Minibinder variants against a Rhodospirillales cell wall hydrolase

The binder covered a loop-rich surface of a cell wall hydrolase from Rhodospirillales, where aromatic side chains and prolines lie among lysines and serines. None of these binders was made or assayed, so all structures and outcomes are computed predictions.

Target sequence: MKHTAADADTLARTVFGEARGEKREGQTAVAWVIRNRVEMDLGNDGKPDWWGEGIQGVCKKPGQFSCWLKSDRNARIIQAVTIDHPVFRQCLLVADDVLRNAVADPTIGATHYHHHAIKPAWIKGATVTRRIGAHIFSRA

Starting binder, 76 residues: DEEEAEEEDVRALLGVIMEFVREKGVAAFANLSPREVYRVFERFLEGTQASGSMSRRLERRVLRRAVRELLRRRRQ

Predicted complex (target, then binder):
């Protein structure tokens, strides 16, 4: 998809905050969920088209990815990390692969995920698509 | 500092809540008790979050503070 260097950087930092402990496929899955949200046309039917606009808007929408809450302990970590960190370098490669279509969507069009130990209230209205690493991916 | 950071998060979340109230209309919320208003936004935000959870105590505290500020403004 079309994107800027700032979009790729924001996506990589979000993946680092959400999935730095996951293997590459798990990081790729989180990045694809964000991309699926950006590309999903929810129209004017009242569904969450307020997820934010573009990659940066989706990543930073208040309450969506807690690593962007300023009071969360990960907020400083994701903003301070540099390319000297090998896991962040992998997140940058993952973000780049996802944004330029170099890797297929492993989540089967997921727009949501949750840690397997959690039962979110929205799961009743969702279709589970895959489990990848610690996360269960869903279309809702 | 930590209190300033939380206040910024509260303001950011309040902004999202006010956007939703404007979309649905203020009248829909005018007669709800504070607890009822909190429940609406707890379920609403859970329905839109990628990770699907308000499981952290911080996130719930931030939501509660944002709802209290919304209700304070409603009384004006």
């Amino acid at each position: 998809m079309k994107h800027t260097a700032a979009d790729a950087d924001t996506l990589a930092r979000t993946v680092f905050g959400e999935a730095r402990g996951e293997k590459r496929e798990g990081q790729t899955a989180v990045a694809w969920v964000i991309r699926n949200r950006v590309e999903m046309d929810l129209g004017n039917d009242g569904k969450p088209d307020w997820w934010g606009e573009g990659i940066q808007g989706v990543c930073k929408k208040p309450g969506q990815f807690s690593c962007w809450l300023k009071s969360d302990r990960n907020a400083r970590i994701i903003q301070a990390v540099t390319i000297d960190h090998p896991v962040f370098r992998q997140c940058l490669l993952v973000a780049d692969d996802v944004l330029r279509n170099a890797v297929a969507d492993p989540t089967i069009g997921a727009t949501h995920y949750h840690h397997h130990a959690i039962k979110p209230a929205w799961i009743k209205g969702a279709t589970v698509t895959r489990r990848i690493g610690a996360h269960i991916f869903s279309r809702a | 500092d930590e209190e300033e950071a939380e206040e910024e998060d509260v303001r950011a979340l309040l902004g999202v809540i006010m956007e939703f109230v404007r979309e649905k209309g203020v009248a829909a919320f005018a007669n709800l008790s504070p607890r009822e208003v909190y429940r609406v936004f707890e379920r609403f935000l859970e329905g839109t979050q990628a990770s699907g959870s308000m499981s952290r105590r911080l996130e719930r505290r931030v939501l509660r503070r944002a709802v209290r500020e919304l209700l304070r403004r409603r009384r004006q």

The binder's first helix ran along target Trp50, Lys61, Pro62 and Leu69 to Ser71. Its third helix and the following loop reached target Arg37, Phe65, Tyr113 and Trp122. Each variant was built on the baseline, the best design up to that point. Changes always refer to binder residues.

Variant 1. D9N+E23Y+E46D. In the first helix, Asp9 lay against target Leu69 and Lys70 and hydrogen-bonded to Lys70 and Ser71, while Glu23 rested on target Trp50. In the third helix, the Glu46 backbone bonded to target Trp122. With these swapped in, the binder ended up weaker in prediction, and the baseline stayed. Tyr23 added contact with target Pro48, but Asn9 lost its packing on Lys70 and its bond to the Ser71 backbone, and Asp46 traded the Trp122 bond for contact with target Ala121. Removing a negative charge beside a lysine may have hurt, though no change was isolated.

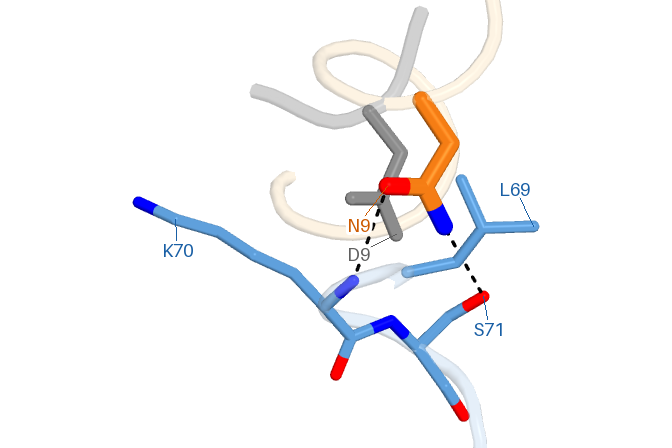
D9N beside target Leu69, Lys70 and Ser71, with the old side chain in gray, the new one in orange and target residues in blue. In every panel, a dashed line is a polar contact in that particular model; the description keeps to bonds found in a majority of the models.

Variant 2. F20Y. Phe20, in the first helix, leaned on target Trp50. Predicted binding was roughly preserved, and Phe20 was retained. Tyr20 had no lasting target contact and the pose shifted, suggesting that this ring contact was dispensable.

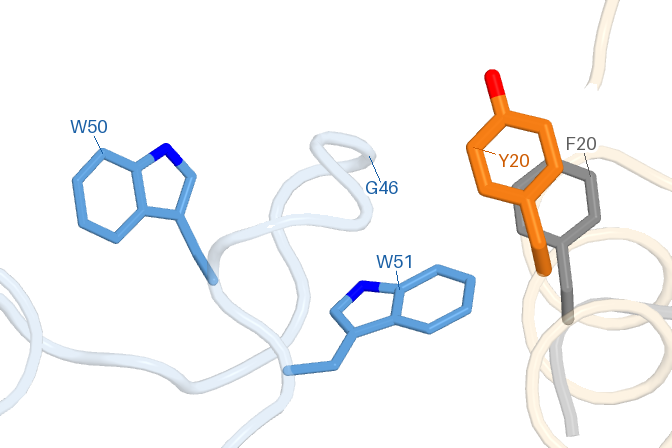
F20Y with target Gly46, Trp50 and Trp51.

Variant 3. G52D. Gly52, in the loop after the third helix, only grazed target Tyr113, Pro120 and Trp122. When the change was applied, predicted binding went down sharply, and it was discarded. No reliable bound arrangement emerged. A carboxylate among these largely nonpolar rings would probably shed water without finding a compensating partner.

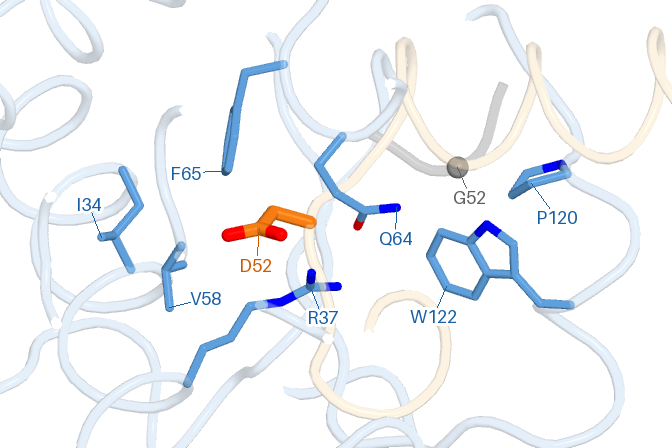
G52D laid onto the earlier design's pose, near target Arg37, Phe65, Pro120 and Trp122.

Variant 4. V16W+T48M+G52I. Val16, in the first helix, sat on target Lys61 and Pro62. Thr48, in the third, bonded to target Gln64 and, through its backbone, to Arg37 and Trp51. Gly52 skimmed the target's Pro120 and Trp122. Relative to the baseline, this variant was predicted to bind better, and it became the new baseline. Trp16 had the same partners as valine, Met48 kept only the Arg37 bond, and Ile52 packed against target Ile118, Pro120 and Trp122. Binder Ser53 also gained a bond to target Ser66. Filling a nonpolar patch with isoleucine was a plausible benefit, but the changes were not separated here.

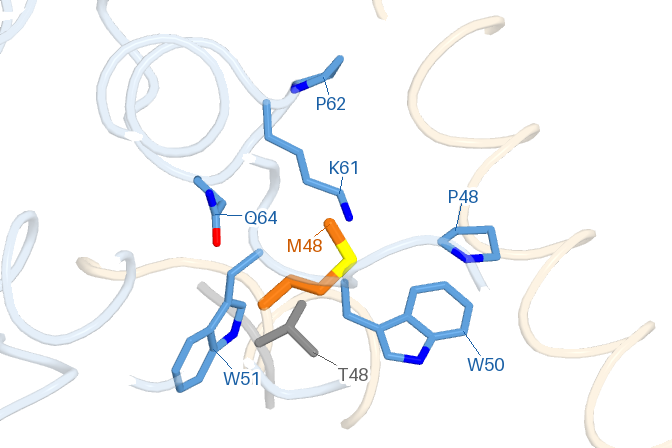
T48M near target Trp50, Trp51, Lys61 and Gln64.

Variant 5. A5E+E8K+E19M. Along the first helix, Ala5 touched target Lys70 and Ser71, Glu8 formed a salt bridge with Lys70, and Glu19 lay on target Pro48 and Trp50. Checked in silico, the set looked like a major downgrade and was dropped. The binder could not be placed with confidence. Lys8 would put a positive charge beside target Lys70, a likely penalty, although either accompanying change could have contributed.

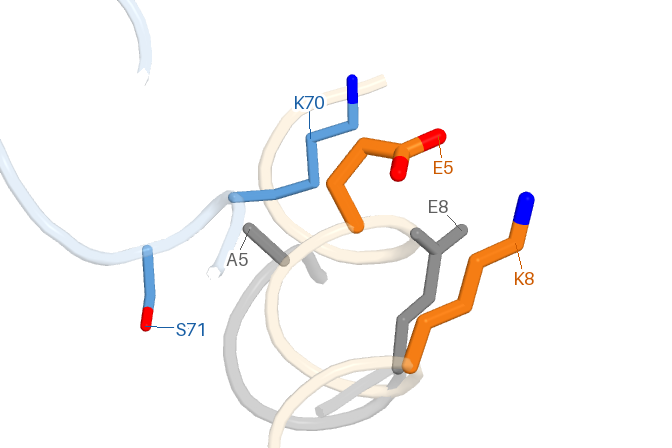
A5E+E8K beside target Lys70 and Ser71.

Variant 6. F44Y+M48Q+S51I. In the third helix, Phe44 contacted target Trp50 and the Met48 backbone bonded to target Arg37. Ser51, in the loop, bonded to target Glu18 and lay against Tyr113. Modelled binding deteriorated greatly, leaving the baseline in place. There was no dependable complex to inspect. Isoleucine cannot replace serine's hydroxyl bond to Glu18 and might crowd the loop, but its share of the loss was unknown.

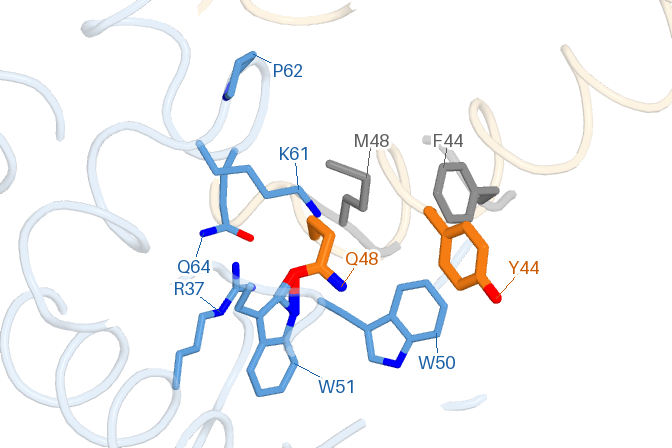
M48Q+F44Y near target Arg37, Trp50, Trp51 and Gln64.

Variant 7. A12D+L13A+E23Q. In the first helix, Ala12 and Leu13 covered target Pro62, and Glu23 touched target Trp50. These swaps left a much weaker predicted binder, which was set aside. Its position on the target was uncertain. Placing a charge against the proline while trimming the neighboring leucine may have spoiled a nonpolar contact, though the effects could not be told apart.

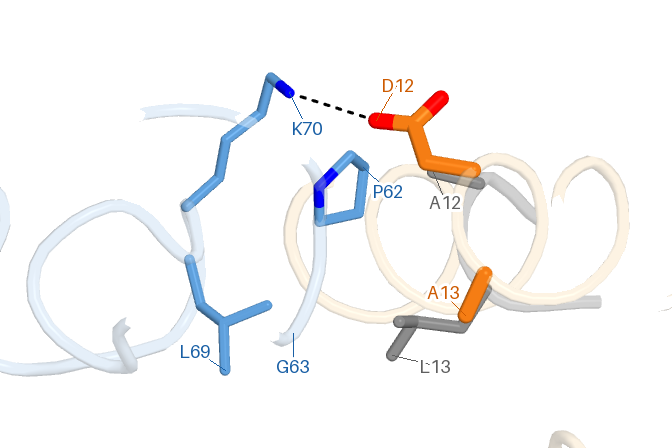
A12D+L13A near target Pro62, Gly63, Leu69 and Lys70.

Variant 8. K24R. Lys24, in the first helix, made no persistent contact with the target. Computed binding was essentially preserved, so the baseline stood. Arg24 also stayed clear, as might be expected for a similar side chain outside the interface.

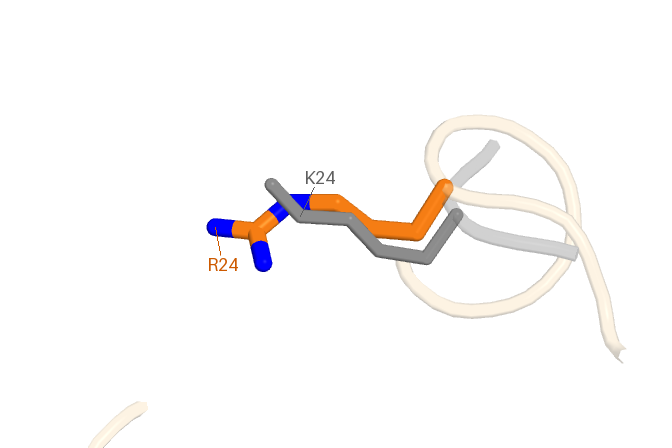
K24R, with no target residue close enough to draw.

Variant 9. G47F. Gly47, in the third helix, offered only a backbone hydrogen bond to target His112. With this change, predicted binding went up, and Phe47 entered the baseline. It kept that bond and settled against target Trp51, His112 and Ala140. The ring probably filled space that glycine had left empty, outweighing lost contacts between binder Gln49 and target Arg37 and between binder Met54 and target Leu69.

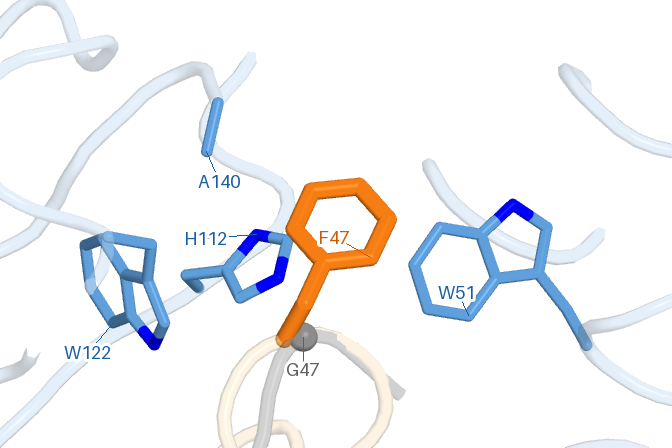
G47F among target Trp51, His112, Trp122 and Ala140.

Variant 10. W16V. Trp16, in the first helix, now rested on target Lys61 and Gln64. Restoring the original valine was predicted to bind better than the baseline, and this was carried forward. Val16 returned to target Lys61 and Pro62, while binder Leu13, Glu46 and Met48 gained contact with target Leu69, Ala121 and Lys61, respectively. The smaller side chain may have let the binder seat more closely. This suggested that variant 4 had improved despite its tryptophan.

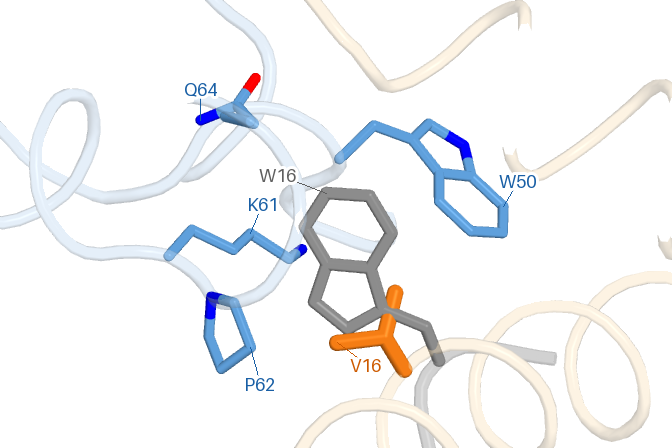
W16V near target Trp50, Lys61, Pro62 and Gln64.

Variant 11. L58I. Leu58, in the fourth helix, lightly brushed target Leu69 and Ser71. In silico, the change looked like a wash, and leucine was kept. Ile58 just reached Ser71, consistent with similar aliphatic side chains being interchangeable at this edge.

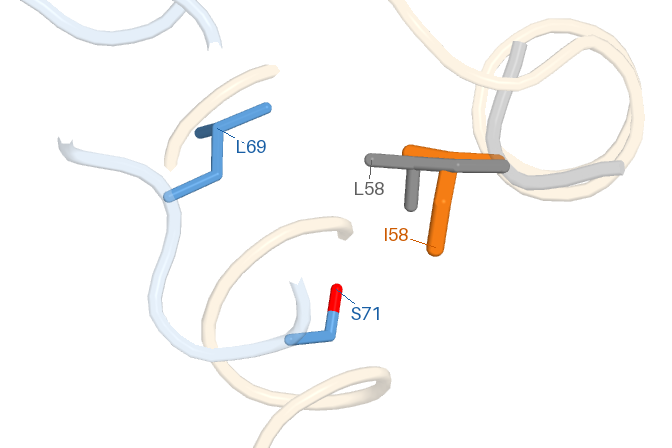
L58I beside target Leu69 and Ser71.

Variant 12. F47R. Phe47 lay against target Trp51, His112, Trp122 and Ala140, with its backbone bonded to His112. Predicted binding held about steady, and Phe47 remained. Arg47 lost the packing but kept the His112 bond and added a hydrogen bond to the Ala140 backbone. The polar contact may have compensated, so an aromatic ring did not appear essential.

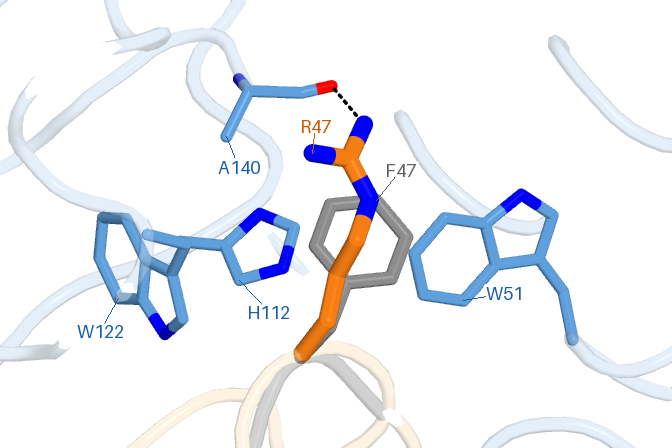
F47R among target Trp51, His112, Trp122 and Ala140.

Variant 13. L58H. Leu58 made only glancing contact with target Leu69 and Ser71. Swapping in histidine gave a far weaker binder in the model, and the baseline was unchanged. His58 still grazed Ser71, while binder Leu13 lost target Leu69 and binder Glu46 lost target Ala121. The local contacts did not explain so large a drop. A polar ring may have disturbed the binder's own packing in a way isoleucine did not.

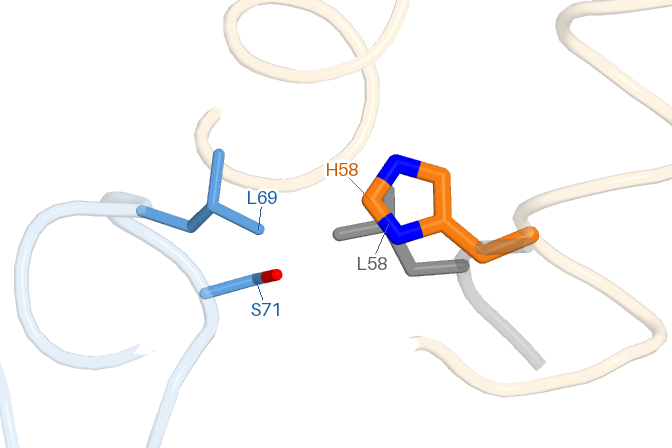
L58H beside target Leu69 and Ser71.

Variant 14. M48S. Met48 now packed against target Trp50, Trp51, Lys61 and Gln64, and its backbone bonded to Arg37. Binding was predicted to be largely preserved, and methionine stayed. Ser48 gave up the packing but retained the Arg37 bond, suggesting that the long side chain contributed little overall.

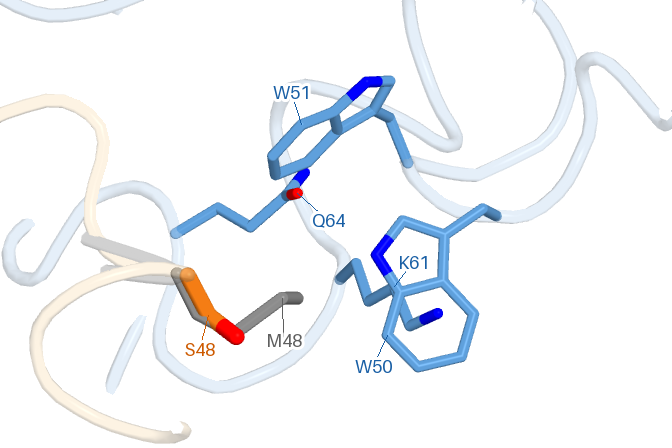
M48S near target Trp50, Trp51, Lys61 and Gln64.

Variant 15. A50L. Ala50, in the loop, touched target Phe65 and formed backbone-to-backbone hydrogen bonds with target Gln64 and Tyr113. With leucine there, predicted binding fell steeply, and the change was not adopted. Leu50 reached target Val33, Arg37, Phe65 and Tyr113 but lost the Tyr113 backbone bond. Binder Phe47 and Met48 also lost contact with target Ala140 and Gln64, respectively. The added bulk probably pushed the loop out of position.

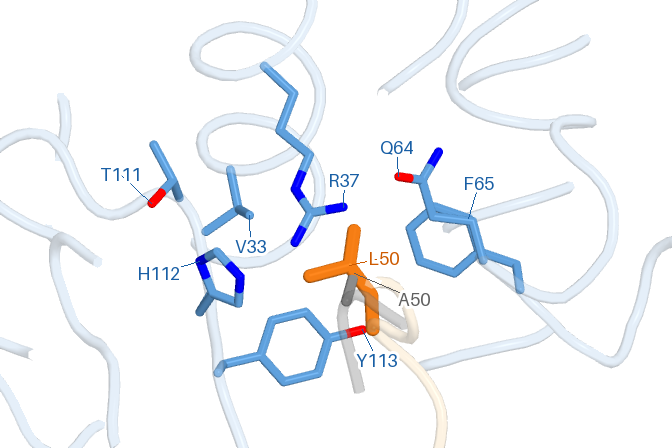
A50L near target Val33, Arg37, Gln64, Phe65 and Tyr113.

Variant 16. L13F+E23K+F47W. Leu13 lay on target Pro62 and Leu69, Glu23 on target Trp50, and Phe47 against target Trp51, His112, Trp122 and Ala140. This combination was predicted to bind much worse than the baseline and was not kept. Phe13 added target Gly63, and Lys23 stayed on Trp50. Trp47 exchanged Trp122 for Trp50 and bonded to the Ala140 backbone, while binder Val16 lost target Lys61. Larger rings or the reversed charge could have been responsible, but the contacts did not reveal which.

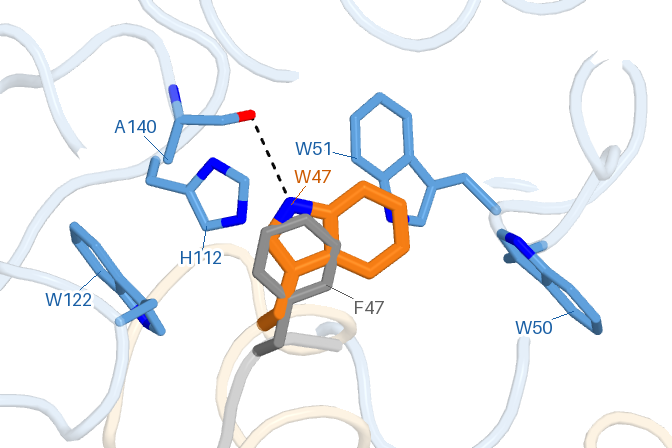
F47W among target Trp50, Trp51, His112, Trp122 and Ala140.

The best design overall was variant 10, which differed from the start by G47F+T48M+G52I. It had a confidently modelled interface and was predicted to bind far better than the starting binder.

Final sequence: DEEEAEEEDVRALLGVIMEFVREKGVAAFANLSPREVYRVFERFLEFMQASISMSRRLERRVLRRAVRELLRRRRQ

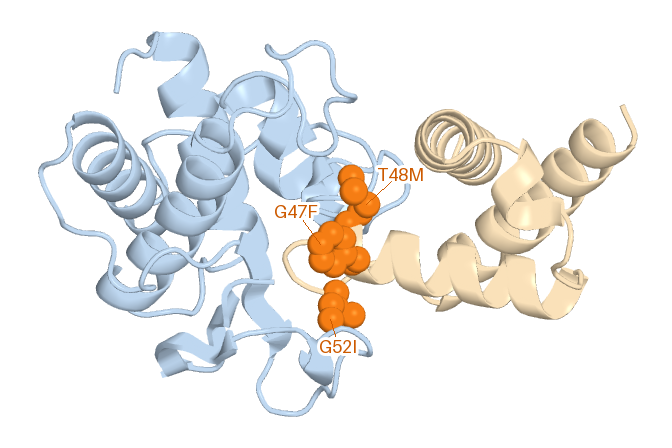
The final complex, with the target in pale blue, the binder in pale orange and side chains that differ from the start as orange spheres.

The predictions favored a binder whose residues 46 to 54 lay close to the target, with backbone bonds to target Arg37, Gln64, Ser66, His112, Tyr113 and Trp122. On the binder, position 47 preferred phenylalanine to glycine, with arginine comparable, and position 48 accepted methionine or serine. Position 50 favored small alanine. The best design used Ser51 and Ser53 to bond to target Glu18 and Ser66, and nonpolar Ile52 against target Pro120 and Trp122, although those choices were not isolated.

In the first helix, the predictions favored compact valine at 16. They were also consistent with keeping nonpolar Ala12 and Leu13 over target Pro62 and acidic Glu8, Asp9 and Glu19 near the target's lysines, though that evidence came from combined changes. Position 58 suited an aliphatic side chain. The clearest things to avoid for predicted binding were aspartate at 52, leucine at 50, histidine at 58 and, less severely, tryptophan at 16.